Mutating a helical minibinder against an AlpA family regulator

The starting design is an 87-residue minibinder that rests three helices against the strands and loops of its target, an AlpA family transcriptional regulator from Burkholderiales.

The target, which may be one domain of the full protein: MQVVHAAKPVVPRDRLLRLPDVEATTGCKKSTIYKLMKEGKFPPCVRITARMAAWPESAVLAWVQARIAGAEVQA

The starting binder: GEEEEEEGEGEDDAEITRDARRSYRELRAMGLRSVSFRRYKRRYRRVYRRARALGLPAEERERAIANGLLDMINSFLEEDARAAAAQ

Structure prediction before any mutation:
Amino acid sequence: MQVVHAAKPVVPRDRLLRLPDVEATTGCKKSTIYKLMKEGKFPPCVRITARMAAWPESAVLAWVQARIAGAEVQA
Amino acid sequence: GEEEEEEGEGEDDAEITRDARRSYRELRAMGLRSVSFRRYKRRYRRVYRRARALGLPAEERERAIANGLLDMINSFLEEDARAAAAQ
Repeated sequence: MQVVHAAKPVVPRDRLLRLPDVEATTGCKKSTIYKLMKEGKFPPCVRITARMAAWPESAVLAWVQARIAGAEVQA
Repeated sequence: GEEEEEEGEGEDDAEITRDARRSYRELRAMGLRSVSFRRYKRRYRRVYRRARALGLPAEERERAIANGLLDMINSFLEEDARAAAAQ
């Protein structure tokens, strides 16, 4: 049995998540997220203000799914 | 020494407008279509005004701004989705 978090594919576009939501969704801390972004291994953010970033939910979820798929292959 | 509001809409709002324009460009690149920059800017500035009017400590004010901007942007993205479905 797998637990699927609230998947909302019905949204034809997207919505933005702020950093705390990204941390909760990915299980990664802020420093890890920014490290992965530097390495080109995490979706780029949208700057809402000069000091605040947000991420497209679809991009974050896709990143999570890709890591799950990679873990399955490894196994 | 002026005390009067100086119509901050000239200078303070210029900085906020610059930030709004930058974020609007990025949202357009993401696919935002249904809202003009003028409407986006007006709502963007309204979020700041509302947050400032609450008299919150700086941390809470920044959070109110962040949440308000996210709500605004997500509602515009939802409008886009509805408009696209109606076409």

Helix 3 supplies most of the interface. Its L69, L70 and I73 cover a hydrophobic patch formed by the target's L16 and I48. To one side, the binder's E62 forms a salt bridge with target R51, and to the other, its N74 hydrogen-bonds to the backbone of target L16. From helices 1 and 2, E26 and Y44 bond to the target's backbone at R47 and I48, respectively, while binder M30 leans on target D14, L16 and P56.

All structures and binding effects here are computed, not measured. Each variant makes a mutation in the working design, meaning the best binder so far, and is compared with it.

1. What's the predicted binding outcome of A66S? No meaningful shift. On helix 3, serine rests against the target's M52 just as alanine does, and its added hydroxyl finds no steady hydrogen bond with the target. The working design keeps alanine.

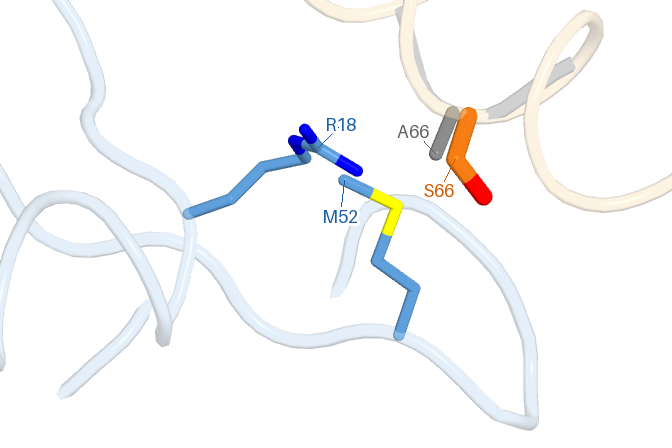
A66S beside target R18 and M52, with the old side chain in gray, the new one in orange and the target's residues in blue. Each close-up shows one of several predicted models, with close polar atoms joined by dashes; a bond that most other predictions lack is treated as absent in the text.

2. Briefly, what does Y48F do to binding? Next to nothing, in the prediction. The binder's Y48, on helix 2, only grazes target T49, and phenylalanine, which lacks the hydroxyl, makes no lasting contact. That hydroxyl seems to contribute little, and the mutation is not kept.

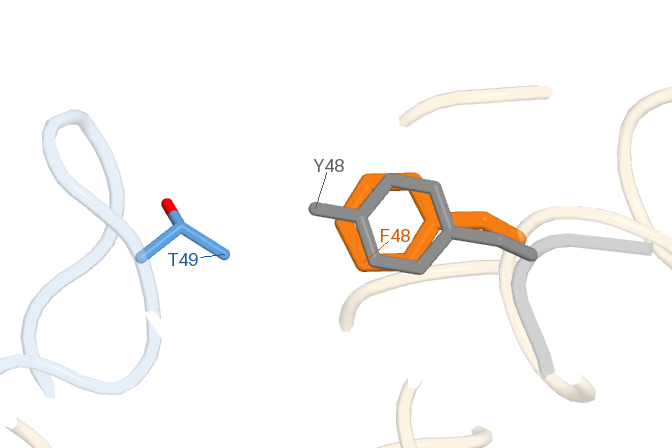
The binder's Y48F mutation, shown with target T49.

3. Is R63Q expected to increase the binder's affinity for the target? No; no real change is expected. Arginine at this helix 3 position has no stable partner on the target, whereas glutamine hydrogen-bonds to target R18. Such a bond may do little more than replace bonds to water. R63 stays.

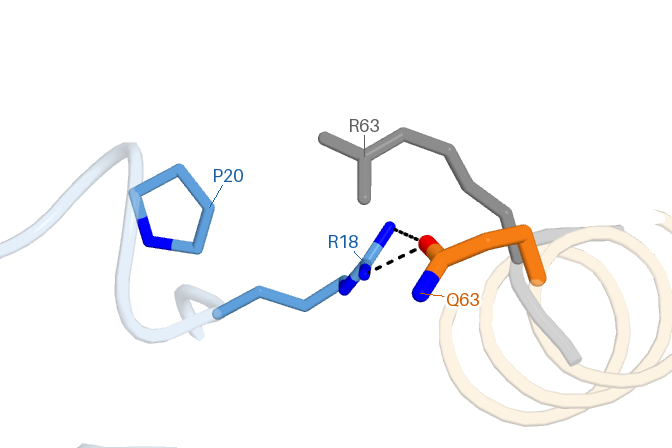
R63Q with the target's R18 and P20.

4. What's the computed outcome of N74Q for binding? No appreciable difference. The longer glutamine still lies against target R15 but gives up the hydrogen bond to the backbone of target L16. Meanwhile, binder M30 trades target D14 and L16 for V46, which binder E26 stops touching. The interface appears to absorb the rearrangement, and N74 remains.

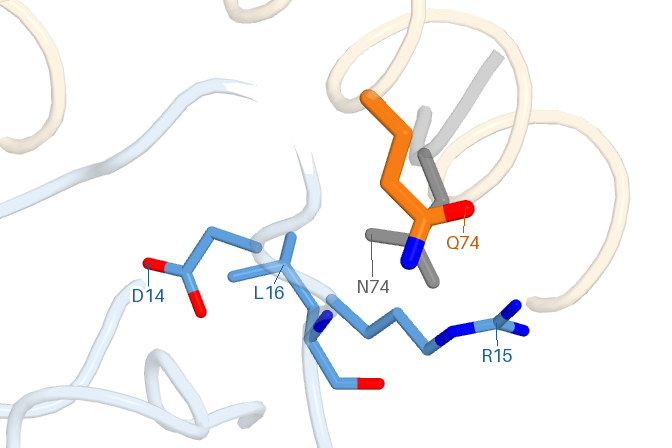
N74Q alongside target D14, R15 and L16.

5. And N74D, in brief? Predicted binding is about the same. Aspartate also loses the backbone bond and only brushes the target's D14 and R15, forming no salt bridge with the arginine. Together with the glutamine variant, this suggests that the bond is dispensable. The working design is unchanged.

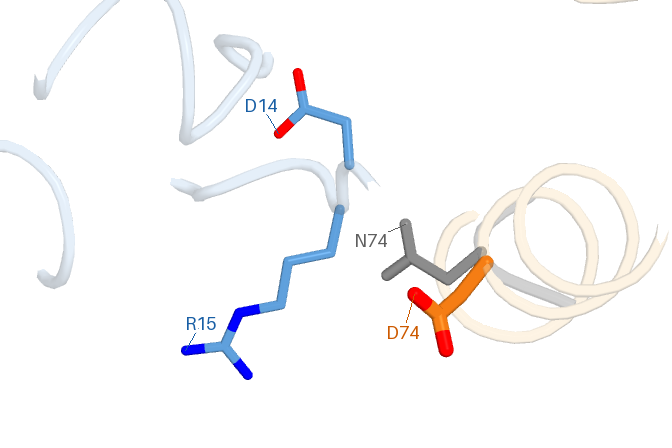
N74D near target D14 and R15, with the old binder laid onto the new pose.

6. Should A66V raise the affinity? No; it is expected to stay level. Valine keeps alanine's contact with target M52 and, being larger, also reaches target R18. The extra nonpolar contact brings no evident benefit, so alanine stays.

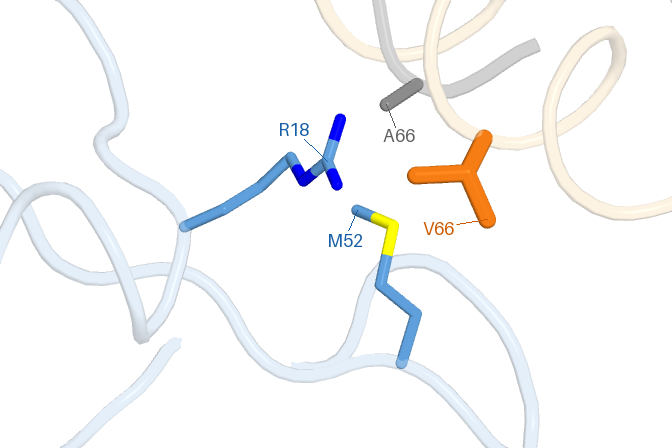
A66V with R18 and M52 of the target.

7. What's the modelled binding outcome of L70E? A reduction. Leucine, in the middle of helix 3, nestles against target L16, R18 and I48, while the glutamate variant cannot be placed on the target with confidence. Although R18 offers an opposite charge, burying a carboxylate beside hydrophobic side chains probably costs too much. L70 is retained.

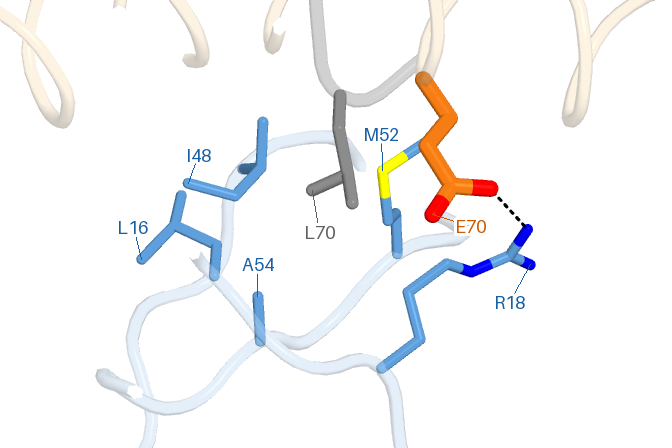
L70E among target L16, R18, I48, M52 and A54.

8. In short, how does R63G affect binding? No real effect is predicted. Arginine has no steady hold on the target, and glycine only skims target R18. Elsewhere, binder E78 gains a salt bridge with target R13, while the losses include binder L69's contact with target I48. These changes may offset each other, and the variant is set aside.

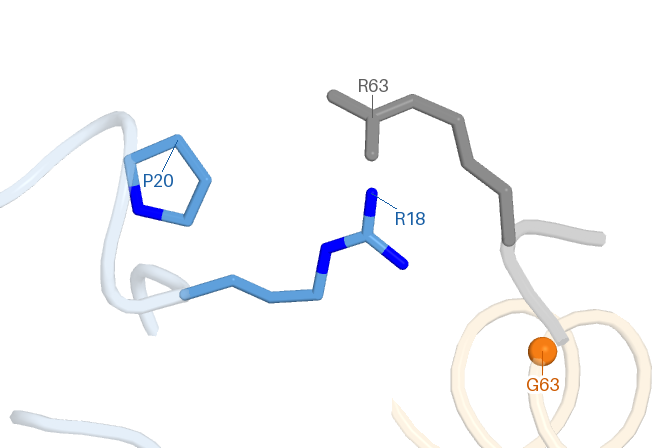
R63G shown with target R18 and P20.

9. Is A58P expected to strengthen binding? No; little change is expected. Neither alanine nor proline engages the target from here. Proline often disrupts helices, but this position lies early in helix 3, where its ring is probably easier to accommodate. A58 stays.

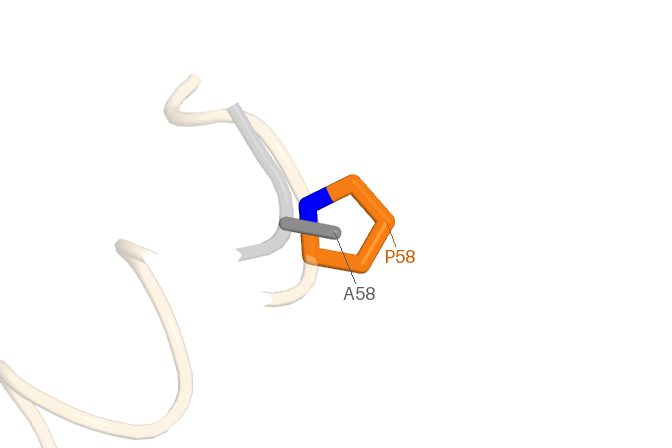
A58P with the old binder overlaid on the new pose and no target residue near enough to draw.

10. What does D19A mean for predicted binding? No meaningful shift. The aspartate on helix 1 makes only glancing contact with target I48 and A50, and alanine has no consistent contact. The negative charge seems to matter little here, and the starting sequence is still the working design.

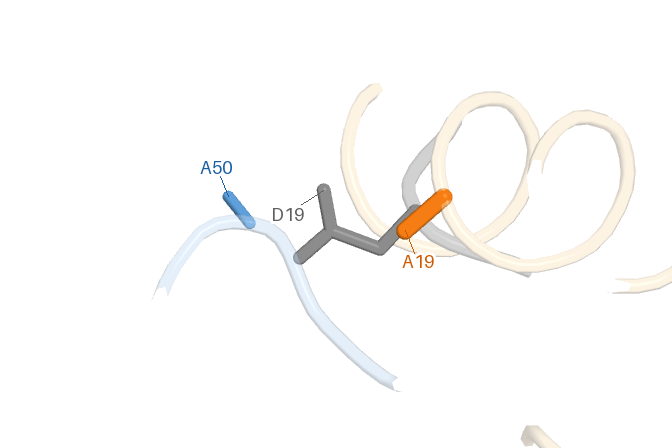
D19A with the target's A50.

11. Briefly, A66N and binding? The prediction improves. Asparagine sits against target M52, as alanine, serine and valine all do, so the contacts do not explain its advantage. A66N is carried forward into the working design.

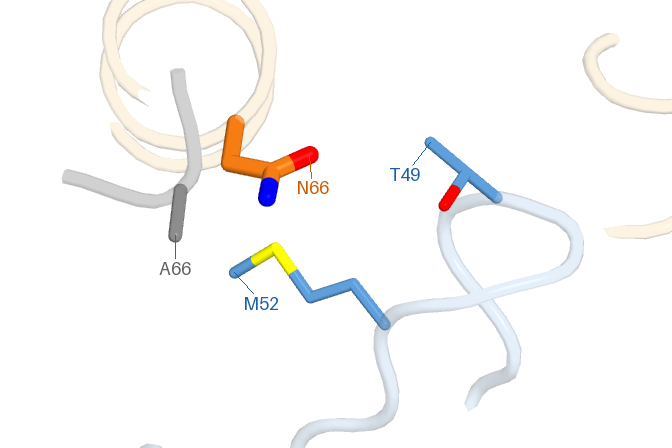
A66N beside target T49 and M52.

12. Is L69F expected to increase affinity? No; a large decrease is expected. Leucine on helix 3 fits against target I48, but with phenylalanine no reliable bound arrangement emerges. Both side chains are hydrophobic, so the likely problem is the size and shape of the rigid ring. L69 stays.

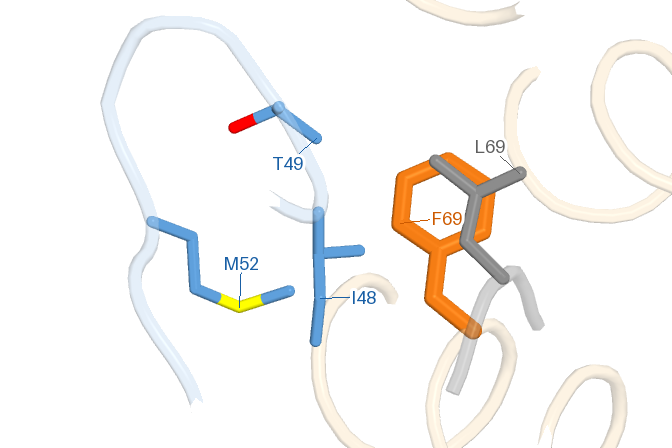
L69F with target I48, T49 and M52.

13. What's the predicted binding outcome of L69T? A large reduction. Threonine keeps the contact with target I48 and adds T49, but on helix 1, binder E26 loses its bond to the backbone of target R47, and binder L27 comes away from target V46. With both a larger ring and a smaller polar residue faring badly, this spot appears to need leucine's particular fit, and the working design keeps it.

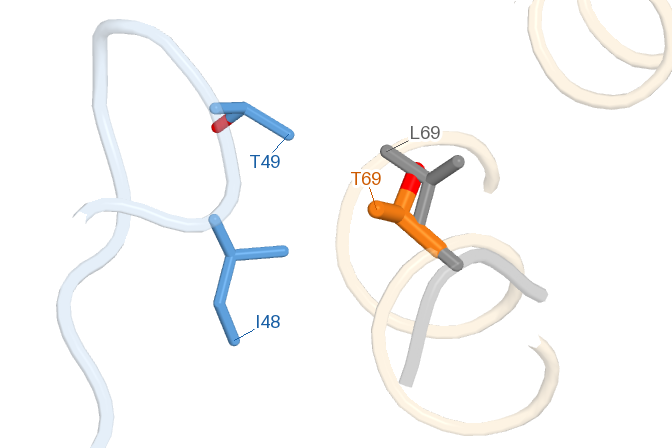
L69T next to the target's I48 and T49.

14. What does N66D do? It impairs modelled binding. Aspartate still touches target M52, but the binder shifts. Its A81 picks up target R13, while helix 1 loses the backbone bond to target R47 and contacts with target V46 and P56. Since the two side chains are nearly the same shape, the new charge or the loss of the amide's hydrogen-bond donor is the probable cause. N66 is kept.

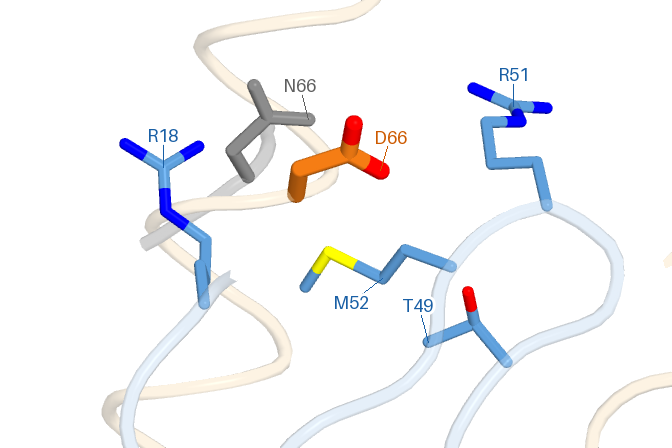
N66D with target R18, T49, R51 and M52.

15. Should N74W make the binder hold more tightly? No; a steep drop is expected. Asparagine lies against target R15 and bonds to the backbone of target L16, whereas the tryptophan variant has no trustworthy placement. Glutamine and aspartate lose that bond without a penalty, so crowding of the target's loop by the bulky ring is the likelier explanation. N74 remains.

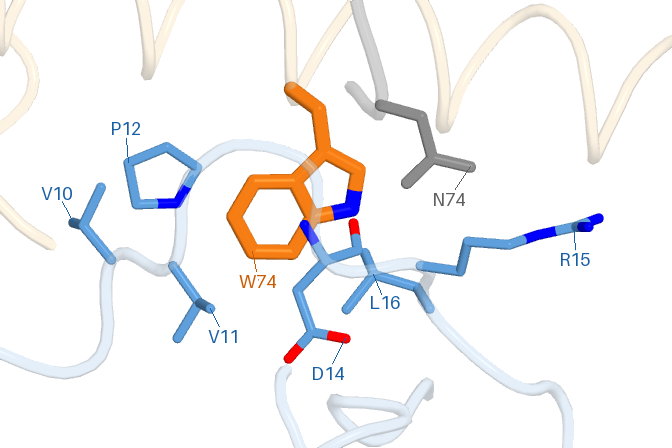
N74W by the target's V10, V11, P12, D14, R15 and L16.

16. What's the computed binding outcome of D80N? An improvement. Neither residue at this position late in helix 3 makes lasting contact with the target, and elsewhere binder A81 lets go of target P12, so the contacts offer no explanation. D80N joins A66N in the working design.

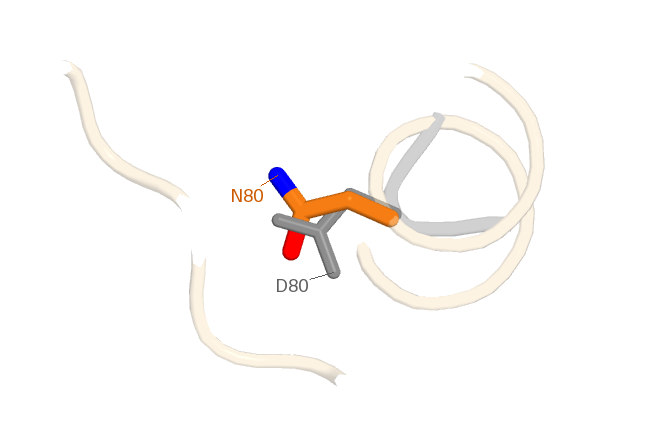
D80N, with no target residue close enough to be shown.

17. Briefly, how does L70N bear on binding? It is predicted to weaken it. In the working design, leucine presses on target L16 and R18, while asparagine only grazes these and target I48. As with glutamate, a polar side chain seems a poor substitute for hydrophobic packing here, even without a charge. L70 stays.

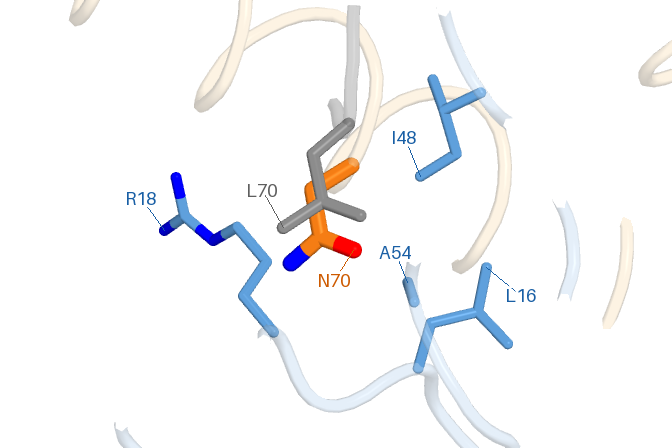
L70N among target L16, R18, I48 and A54.

18. Is L77W expected to increase affinity? Yes, an increase is expected. Leucine on helix 3 touches target R15 and L16. Tryptophan keeps both, extends to target D14 and P56, and hydrogen-bonds to D14. Binder M30 also gains contact with target P44, C45 and V46, though binder N67 loses a hydrogen bond to target R18. A broad ring with a hydrogen-bond donor appears to suit this partly polar loop surface, and L77W is kept.

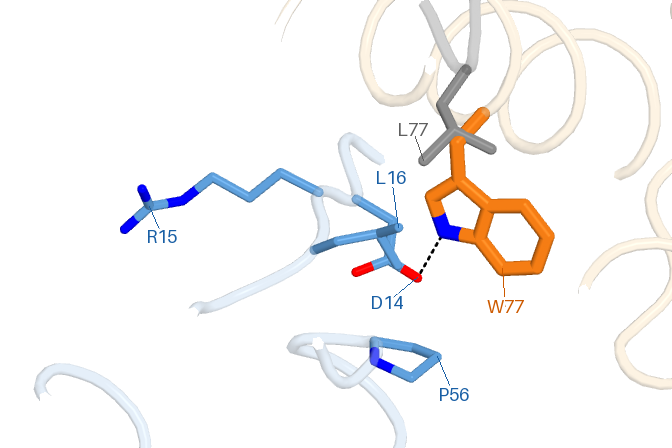
L77W with target D14, R15, L16 and P56.

The best design overall carries A66N, D80N and L77W, and its predicted binding is far better than that of the start, with a confidently modelled interface.

Its sequence: GEEEEEEGEGEDDAEITRDARRSYRELRAMGLRSVSFRRYKRRYRRVYRRARALGLPAEERERAINNGLLDMINSFWEENARAAAAQ

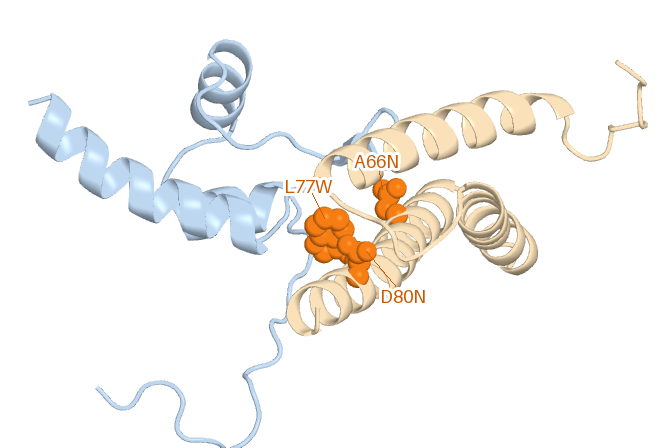
The whole final complex, with the target in pale blue, the binder in pale orange and the side chains that differ from the start as orange spheres.

So what does this target want from a binder? The predictions favor a hydrophobic helix face over the target's L16 and I48, supplied here by binder L69, L70 and I73. Leucine is preferred to everything else tried at 69 and 70. On either side of that core, they favor a neutral asparagine at binder position 66, against target M52, and a tryptophan at 77, spanning target D14 to L16 and P56. Asparagine is also favored over aspartate at binder position 80, for no reason visible in the contacts.

Around this core in the final model, binder R22, E26 and Y44 hydrogen-bond to the backbone of the target strand from R47 to T49. Binder L27 and M30 cover target V46, and binder E62 pairs with target R51. These positions, like I73, are never mutated, so their value is inferred from the structure alone.

The predictions tolerate the mutations tried at binder positions 19, 48, 58 and 63, and accept modest polar side chains at 74. They argue against polar or charged replacements at 70, phenylalanine or threonine at 69, aspartate in place of asparagine at 66, and the bulk of tryptophan at 74, just one helical turn from where the same ring is favored.